# Reading a nanobody interface, residue by residue

The target is a lipocalin/cytosolic fatty-acid binding domain-containing protein from sordariomyceta.

Target sequence: MKCSTFIALFSFSFAVIADFDMYHGKWMVLGEFEVDRDIWQIFQTDPNCDQAWNTPVTDDSYDVSGNKLGVRCVGSGCDGSNDPWDIDLVEMHYSNNPLYHWTIYKNRDSYAMIGLDGRVYGNCDPFPSVSYYCPQFASWIRGDRKFRCYTQFTAAQINEGRNNH

Starting nanobody, numbered sequentially along the chain: QVQLQESGGGLVQAGGSLRLSCAASGRTVDDLTMGWFRQAPGKEREFVTAIILLGDITNYADSVKGRFTISRDNAKNTAYLQMNSLKPEDTAVYYCAGHLGLSGSSSDRYDYWGQGTQVTVSS

The two are predicted to dock like this:
Amino acid sequence: MKCSTFIALFSFSFAVIADFDMYHGKWMVLGEFEVDRDIWQIFQTDPNCDQAWNTPVTDDSYDVSGNKLGVRCVGSGCDGSNDPWDIDLVEMHYSNNPLYHWTIYKNRDSYAMIGLDGRVYGNCDPFPSVSYYCPQFASWIRGDRKFRCYTQFTAAQINEGRNNH
Amino acid sequence: QVQLQESGGGLVQAGGSLRLSCAASGRTVDDLTMGWFRQAPGKEREFVTAIILLGDITNYADSVKGRFTISRDNAKNTAYLQMNSLKPEDTAVYYCAGHLGLSGSSSDRYDYWGQGTQVTVSS
């Protein structure tokens, strides 16, 4: 008599939980034409140096209203590795078409990502303790992770959308 | 969509000068890292020069340093390549390219490309 044994195979699928991480950075060039710029970048995962140098950068700006792209960060936590819980707000304006323009506030709805229409598009959490440092002949870029944002938009989608006017 | 259009190519005698233009639409040129690349018949595309976004930092290939100058004019939304002291070995199709990162010399990092303009330097 035959005895048949069935072996069940289990496959596991991983879902992407965090849709982008937000970094504050510095781009430095030493020499006769010195550069010292505050920048912002978003990544899907912790970046390597190739990604740090080649991922779209967004300017640090005090005014990102209307059509002006940039990131406005208010509070003592904004610079470098400073504590992101000390950030009062971040207004991120990545694109006009599609419209990627959201603001998070320290004391509003667990850092809800609020659009210009007043709707909630996701939420962010302070998420420090990761940094990168990428030297390249008399220059470097460094960045410090500030937030992890949970939303329908990925870093890739936002960065791709910034190519539209 | 960002679009780039080169102009200004042509035939020039050795020792002469030529200015190439790259008109951009869809984004301002000061928000782009802008580069020039060239390809001679039977050769790989090579880096010529770049101007990095958010600053005036420029990079030049050794073969053009001191002879070529990259610049941009934000009012015309145009990048320029001024080519002086041209040599027959400068003969190539010249391409304007752009991207939003900070790398200048690696062609595989550029997302936007023009269609190219022919430069021919006769002896």
């Amino acid at each position: 008599m035959k005895c048949s044994t069935f072996i069940a195979l289990f496959s596991f699928s991983f879902a992407v939980i965090a849709d982008f991480d937000m970094y504050h950075g510095k781009w430095m060039v030493l020499g006769e034409f010195e550069v010292d710029r505050d920048i912002w970048q978003i990544f899907q995962t912790d970046p390597n140096c190739d990604q740090a140098w080649n991922t779209p950068v967004t300017d640090d700006s005090y005014d990102v209203s209307g059509n002006k792209l940039g990131v406005r960060c208010v509070g003592s936590g904004c610079d470098g590795s400073n504590d992101p819980w000390d950030i009062d707000l971040v207004e991120m304006h990545y694109s006009n078409n599609p419209l990627y323009h959201w603001t998070i506030y320290k004391n509003r709805d667990s850092y809800a990502m609020i659009g210009l229409d007043g709707r909630v598009y996701g939420n962010c959490d302070p998420f420090p303790s990761v940094s990168y440092y990428c030297p390249q002949f008399a220059s470097w870029i460094r960045g410090d992770r500030k937030f992890r944002c949970y939303t329908q938009f990925t870093a890739a989608q936002i960065n791709e959308g910034r190519n539209n006017h | 969509q960002v679009q780039l259009q080169e102009s200004g190519g042509g035939l020039v005698q050795a020792g002469g000068s030529l200015r190439l233009s790259c008109a951009a639409s869809g984004r301002t040129v000061d928000d782009l890292t802008m580069g020039w690349f060239r390809q001679a018949p039977g050769k790989e595309r090579e880096f010529v020069t770049a101007i990095i976004l958010l600053g005036d930092i420029t990079n030049y290939a050794d073969s053009v340093k001191g002879r070529f100058t990259i610049s941009r004019d934000n009012a015309k939304n145009t990048a320029y390549l001024q080519m002086n002291s041209l040599k027959p070995e400068d003969t190539a199709v010249y391409y304007c390219a752009g991207h939003l990162g900070l790398s200048g010399s690696s062609s595989d990092r550029y997302d936007y490309w023009g269609q190219g303009t022919q430069v021919t330097v006769s002896s």

All structures and effects on binding described here come from computed models of the complex, not from measurements.

## CDR3 and CDR1

Trial 1 changes binder leucine 100 to valine. This CDR3 leucine rests against target Pro56 and Arg162, and its backbone hydrogen-bonds to that of target Val57. Computed binding goes down sharply, and no reliable complex emerges. Valine is shorter and branches next to the backbone, so it may fit this spot poorly.

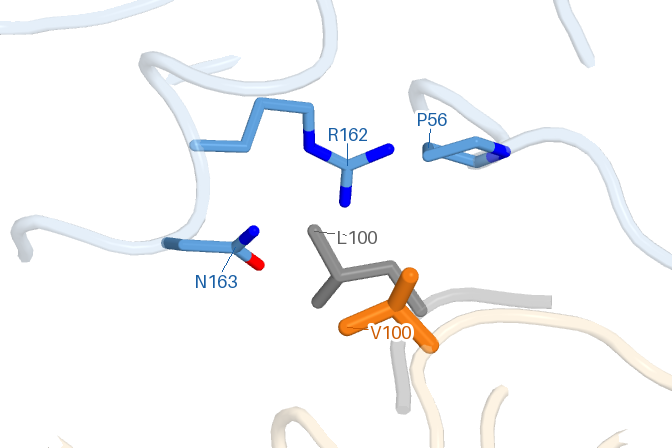
Leucine 100 to valine near target Pro56, Arg162 and Asn163, with the old side chain gray, the new one orange and target residues blue. Throughout, dashed lines are the polar contacts of just the one model drawn; the discussion ignores those that don't recur across predictions.

Trial 2 returns to the starting design and changes glycine 26 to serine, leucine 32 to tyrosine and arginine 109 to tyrosine. Gly26 grazes target His165, Leu32 has no steady partner, and Arg109 forms a salt bridge with target Asp50 while leaning on Asn54. The combination is predicted to be advantageous and becomes the parent, the design on which further replacements are made.

Tyr109 hydrogen-bonds to target Asp50 and lies against both it and Asn54, while Ser26 and Tyr32 only brush the target. Binder Ser103 trades its hydrogen bond to target Asn54 for packing on Trp53, and binder Leu54 reaches target Trp27. Tyrosine's pairing of a ring with a hydrogen-bond donor may help at 109, but no single replacement can be credited.

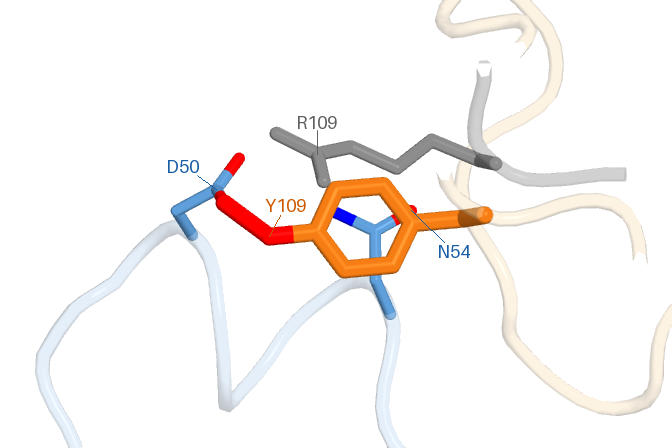
Arginine 109 to tyrosine, with target Asp50 and Asn54.

In trial 3, leucine 102 changes to isoleucine. The leucine sits against target Trp27, Trp53 and Val57, with a backbone hydrogen bond to Trp53. The result is a large predicted loss, with no dependable placement of the binder. The two side chains are isomers, so this hydrophobic patch probably selects for shape.

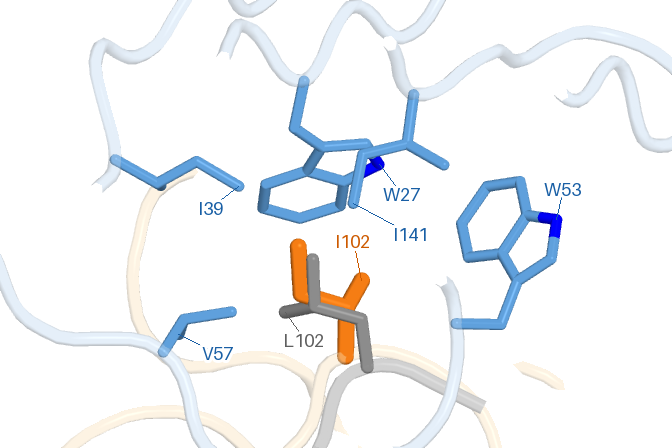
Leucine 102 to isoleucine among target Trp27, Ile39, Trp53, Val57 and Ile141.

Trial 4 changes arginine 27 to isoleucine in CDR1. The arginine donates a hydrogen bond to the backbone of target Arg162 and touches His165. Computed binding goes up, and Ile27 is carried forward. It makes no lasting contact with the target, so the contacts do not explain the gain, though the old hydrogen bond appears dispensable.

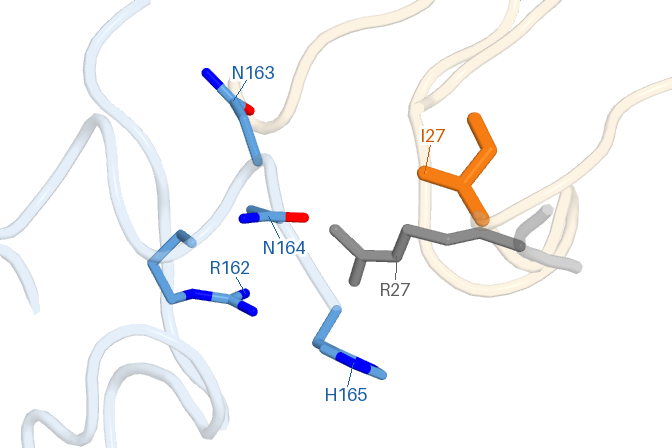
Arginine 27 to isoleucine beside target Arg162, Asn163, Asn164 and His165.

Trial 5 changes histidine 99, which only skims target Asn54, to tyrosine. This variant is expected to be a stronger binder and becomes the parent. Tyr99 both packs against Asn54 and hydrogen-bonds to it, suggesting that the longer side chain reaches a polar partner that histidine could hardly use.

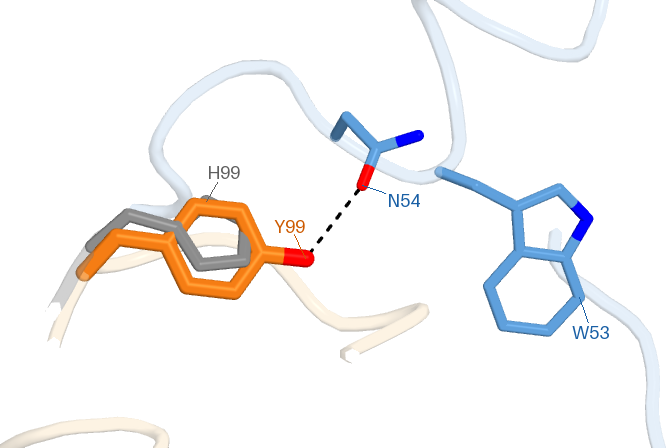
Histidine 99 to tyrosine, with target Trp53 and Asn54.

## CDR2 and the surface around target Trp27

Trial 6 changes glycine 55, in slight contact with target Trp27 and Val35, to methionine. The replacement is predicted to be severely damaging, and the binder finds no convincing position. The loop, as it stands in this parent, may be unable to accommodate a long side chain here.

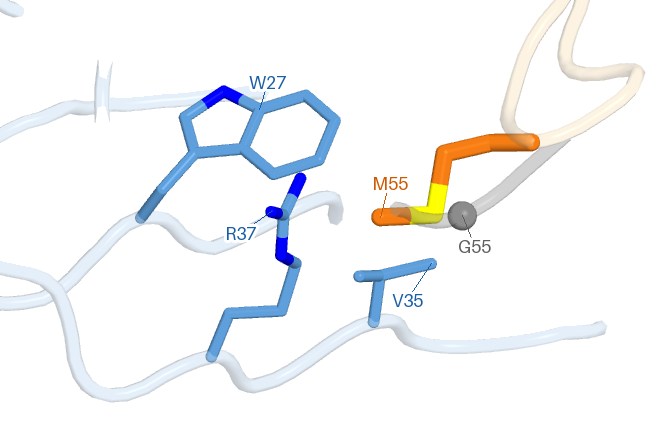
Glycine 55 to methionine near target Trp27, Val35 and Arg37.

Trial 7 combines isoleucine 57 to tyrosine, tyrosine 99 to phenylalanine and tyrosine 109 to threonine. Binder Ile57 covers target Trp27, Val29, Phe33 and Val35, while Tyr99 and Tyr109 hydrogen-bond to target Asn54 and Asp50, respectively. Computed binding falls steeply.

Tyr57 retains only target Trp27 and Val29. Phe99 and Thr109 still touch Asn54, but both hydrogen bonds disappear, as does packing between binder Asp111 and target Asn163. Any of these losses could contribute.

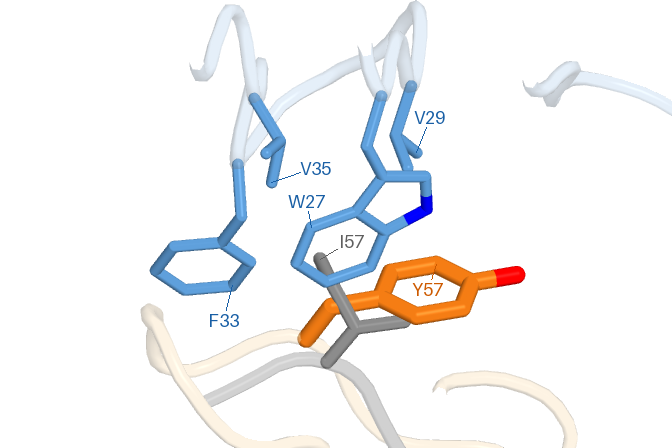
Isoleucine 57 to tyrosine, with target Trp27, Val29, Phe33 and Val35.

In trial 8, isoleucine 52, which rests on target Trp27, changes to proline. A much weaker binder is expected. Pro52 still meets Trp27, but binder Ile57 loses its hold on target Trp27 and Val35. Proline restricts the backbone and probably shifts the rest of the loop.

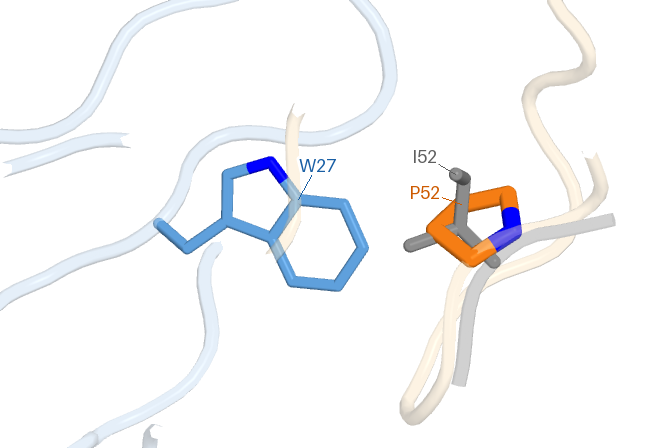
Isoleucine 52 to proline beside target Trp27.

Trial 9 pairs glycine 55 to methionine with leucine 102 to isoleucine. The glycine lightly touches target Trp27 and Val35, and the leucine contacts target Trp27, Trp53 and Val57. The predicted loss is large, and no trustworthy complex forms. Each replacement is also damaging alone in the models, and neither compensates for the other.

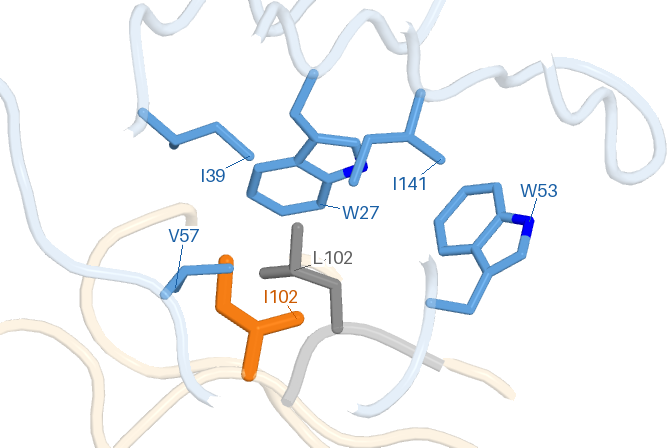
Leucine 102 to isoleucine, laid onto the parent's pose, with target Trp27, Ile39, Trp53, Val57 and Ile141.

## The loops facing target Arg162 and residues 50 to 57

Trial 10 changes tyrosine 32, which in this parent just grazes target Arg162, to phenylalanine. Computed binding drops heavily, leaving the binder's placement uncertain. So slight a contact does not explain this. The hydroxyl may matter in this parent, although the starting design docks with leucine here.

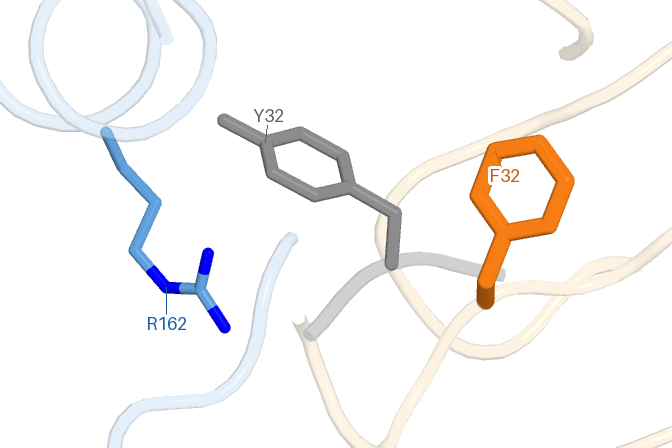
Tyrosine 32 to phenylalanine near target Arg162.

Trial 11 changes leucine 100 to tyrosine and glycine 104 to alanine. Leu100 now lies against target Pro56, Arg162 and Asn163 and keeps its backbone bond to Val57, while Gly104 brushes target Asn54. The pair is predicted to be highly damaging and yields no settled complex. Either the ring or the added methyl group could crowd the interface.

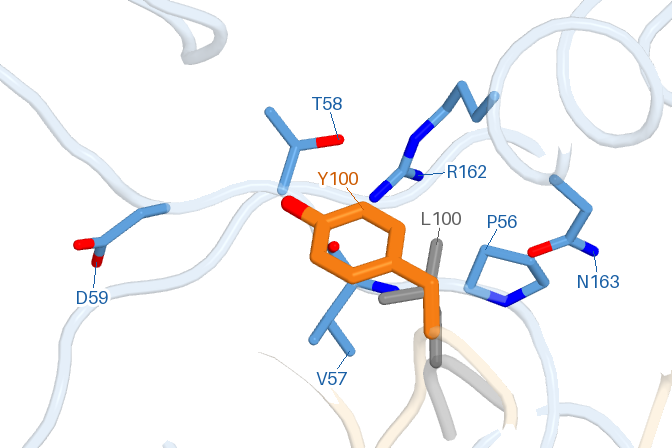
Leucine 100 to tyrosine, laid onto the parent's pose, with target Pro56, Val57, Thr58, Asp59, Arg162 and Asn163.

Trial 12 changes leucine 53 to proline, glycine 101 to serine and tyrosine 109 to phenylalanine. Leu53 leans on target Val57, Gly101 skims target Trp53, Asn54 and Thr55, and Tyr109 hydrogen-bonds to target Asp50. The variant is expected to be a far weaker binder and cannot be placed reliably. Two replacements restrict the backbone and the third removes a donor hydroxyl, so the cause is ambiguous.

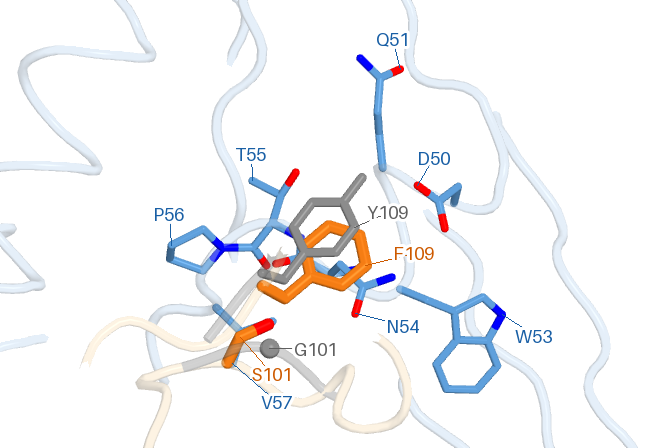
Tyrosine 109 to phenylalanine and glycine 101 to serine, laid onto the parent's pose, with target Asp50, Gln51 and Trp53 through Val57.

Trial 13 changes leucine 102 to phenylalanine and tyrosine 109 back to arginine. The leucine occupies the target's Trp27, Trp53 and Val57 patch, and the tyrosine contacts target Asp50 and Asn54. Computed binding goes far down, with no credible docking. Since the starting design docks with Arg109, Phe102 is the likelier cause.

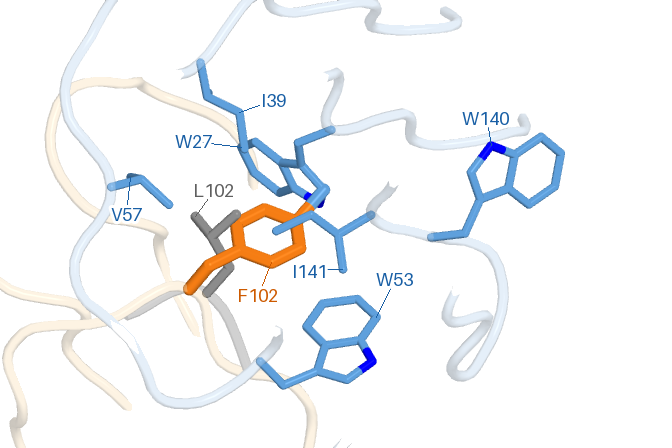
Leucine 102 to phenylalanine among target Trp27, Ile39, Trp53, Val57, Trp140 and Ile141.

Trial 14 changes only leucine 102, on that same patch, to tyrosine. This brings a large predicted loss and no well-defined complex. Together with the isoleucine and phenylalanine variants, it suggests a snug site that accepts neither shifted branching nor an aromatic ring.

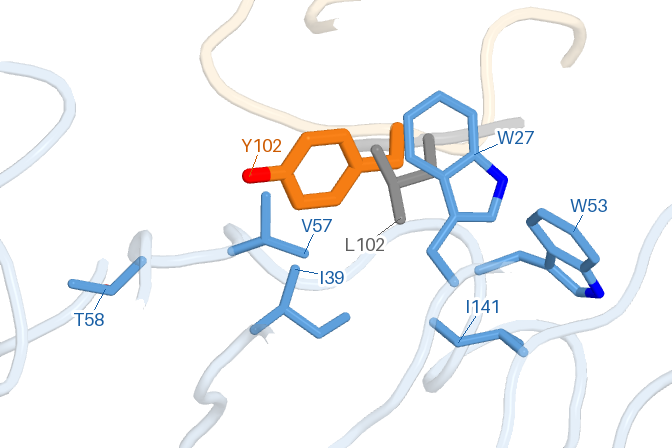
Leucine 102 to tyrosine, laid onto the parent's pose, with target Trp27, Ile39, Trp53, Val57, Thr58 and Ile141.

## Where CDR2 and CDR3 meet target Trp27 and Val57

Trial 15 changes isoleucine 52 to leucine and leucine 100 to phenylalanine. Ile52 touches target Trp27, while Leu100 touches target Pro56, Arg162 and Asn163 and bonds to the Val57 backbone. The pair is predicted to be strongly damaging.

The binder docks differently: Leu52 has no steady contact, and Phe100 lies against target Trp27, Arg37, Ile39, Val57, Thr58 and Asp59. This broad packing apparently cannot make up for losing the original arrangement.

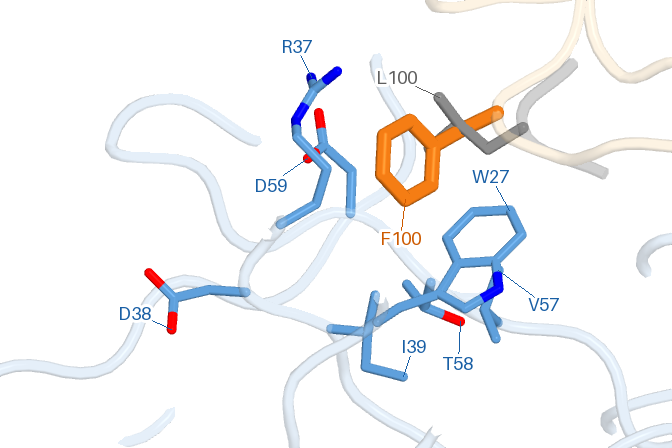
Leucine 100 to phenylalanine, with the parent laid onto the new pose, near target Trp27, Arg37, Asp38, Ile39, Val57, Thr58 and Asp59.

Trial 16 changes leucine 53 to arginine and glycine 55 to methionine. The leucine rests on target Val57, and the glycine makes glancing contact with target Trp27 and Val35. The result is a predicted gain, and both replacements enter the parent.

Arg53 hydrogen-bonds to the backbone of target Val57. Met55 spreads over target Trp27, Val29, Val35, Asp36 and Arg37, while binder Ile57 gives up Val35. Methionine's flexible, nonpolar chain suits this largely hydrophobic surface, yet without Arg53 it gives large predicted losses. Arg53 may position the loop so that methionine fits, but it is never tried alone.

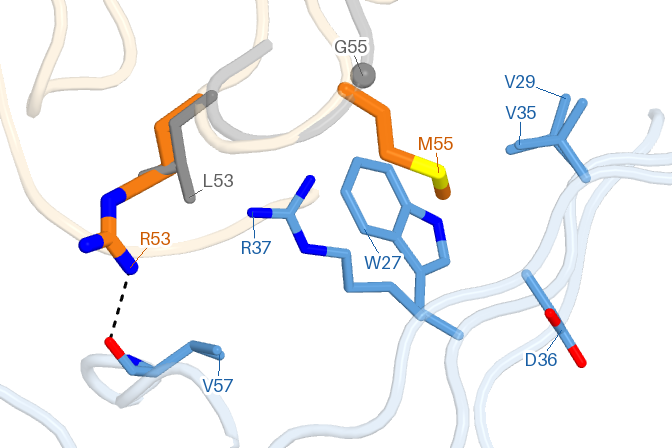
Glycine 55 to methionine and leucine 53 to arginine, with target Trp27, Val29, Val35, Asp36, Arg37 and Val57.

Trial 17 changes leucine 54 to phenylalanine, serine 103 to threonine and tyrosine 109 to methionine. Leu54 lies against target Arg37 and Asp59, and its backbone hydrogen-bonds to Arg37. Ser103 bonds to the target's Trp53 backbone and to Gln136, and Tyr109 to target Asp50. Computed binding goes down greatly, and no reliable complex remains. Added bulk at 54, branching at 103 or the missing hydroxyl at 109 could each be responsible.

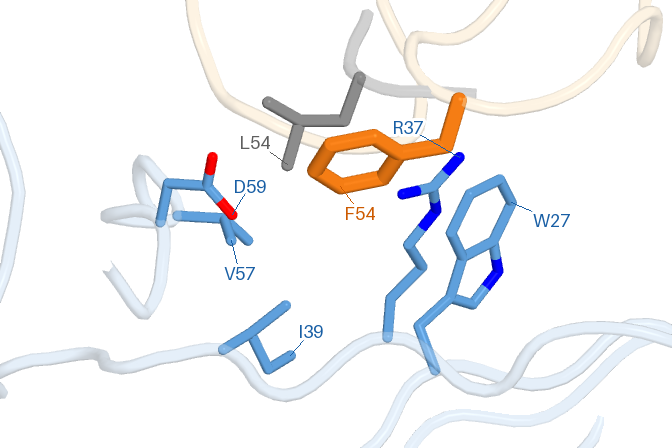
Leucine 54 to phenylalanine near target Trp27, Arg37, Ile39, Val57 and Asp59.

## What the target asks of a binder

The best design comes from trial 16 and carries Ser26, Ile27, Tyr32, Arg53, Met55, Tyr99 and Tyr109. Its interface is modelled with confidence, and it is expected to be a much stronger binder than the starting nanobody.

Final sequence: QVQLQESGGGLVQAGGSLRLSCAASSITVDDYTMGWFRQAPGKEREFVTAIIRLMDITNYADSVKGRFTISRDNAKNTAYLQMNSLKPEDTAVYYCAGYLGLSGSSSDYYDYWGQGTQVTVSS

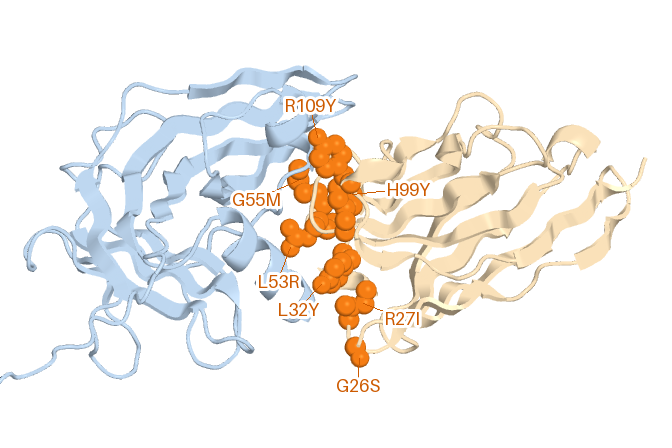
The final complex, with the target pale blue, the binder pale orange and side chains that differ from the start as orange spheres.

The predictions favor leucine at binder positions 100 and 102, where closely fitting side chains accompany backbone hydrogen bonds to target Val57 and Trp53. In CDR2, they favor nonpolar Ile52, Met55 and Ile57 around target Trp27, with Met55 accompanied by Arg53, and they retain Leu54 against target Arg37 and Asp59.

On the polar side, the preferred design uses tyrosines at 99 and 109 to pack against and hydrogen-bond to target Asn54 and Asp50. Binder Ser103 bonds to target Gln136, and binder Asp111 and Tyr112 engage target Asn163. In CDR1, the models prefer isoleucine to arginine at 27 and tyrosine to phenylalanine at 32, for reasons the contacts leave unclear.

The predictions argue against valine at 100, isoleucine or tyrosine at 102, proline at 52 and methionine at 55 on its own. Aromatic rings at 100 also fare poorly, though they appear only alongside other replacements.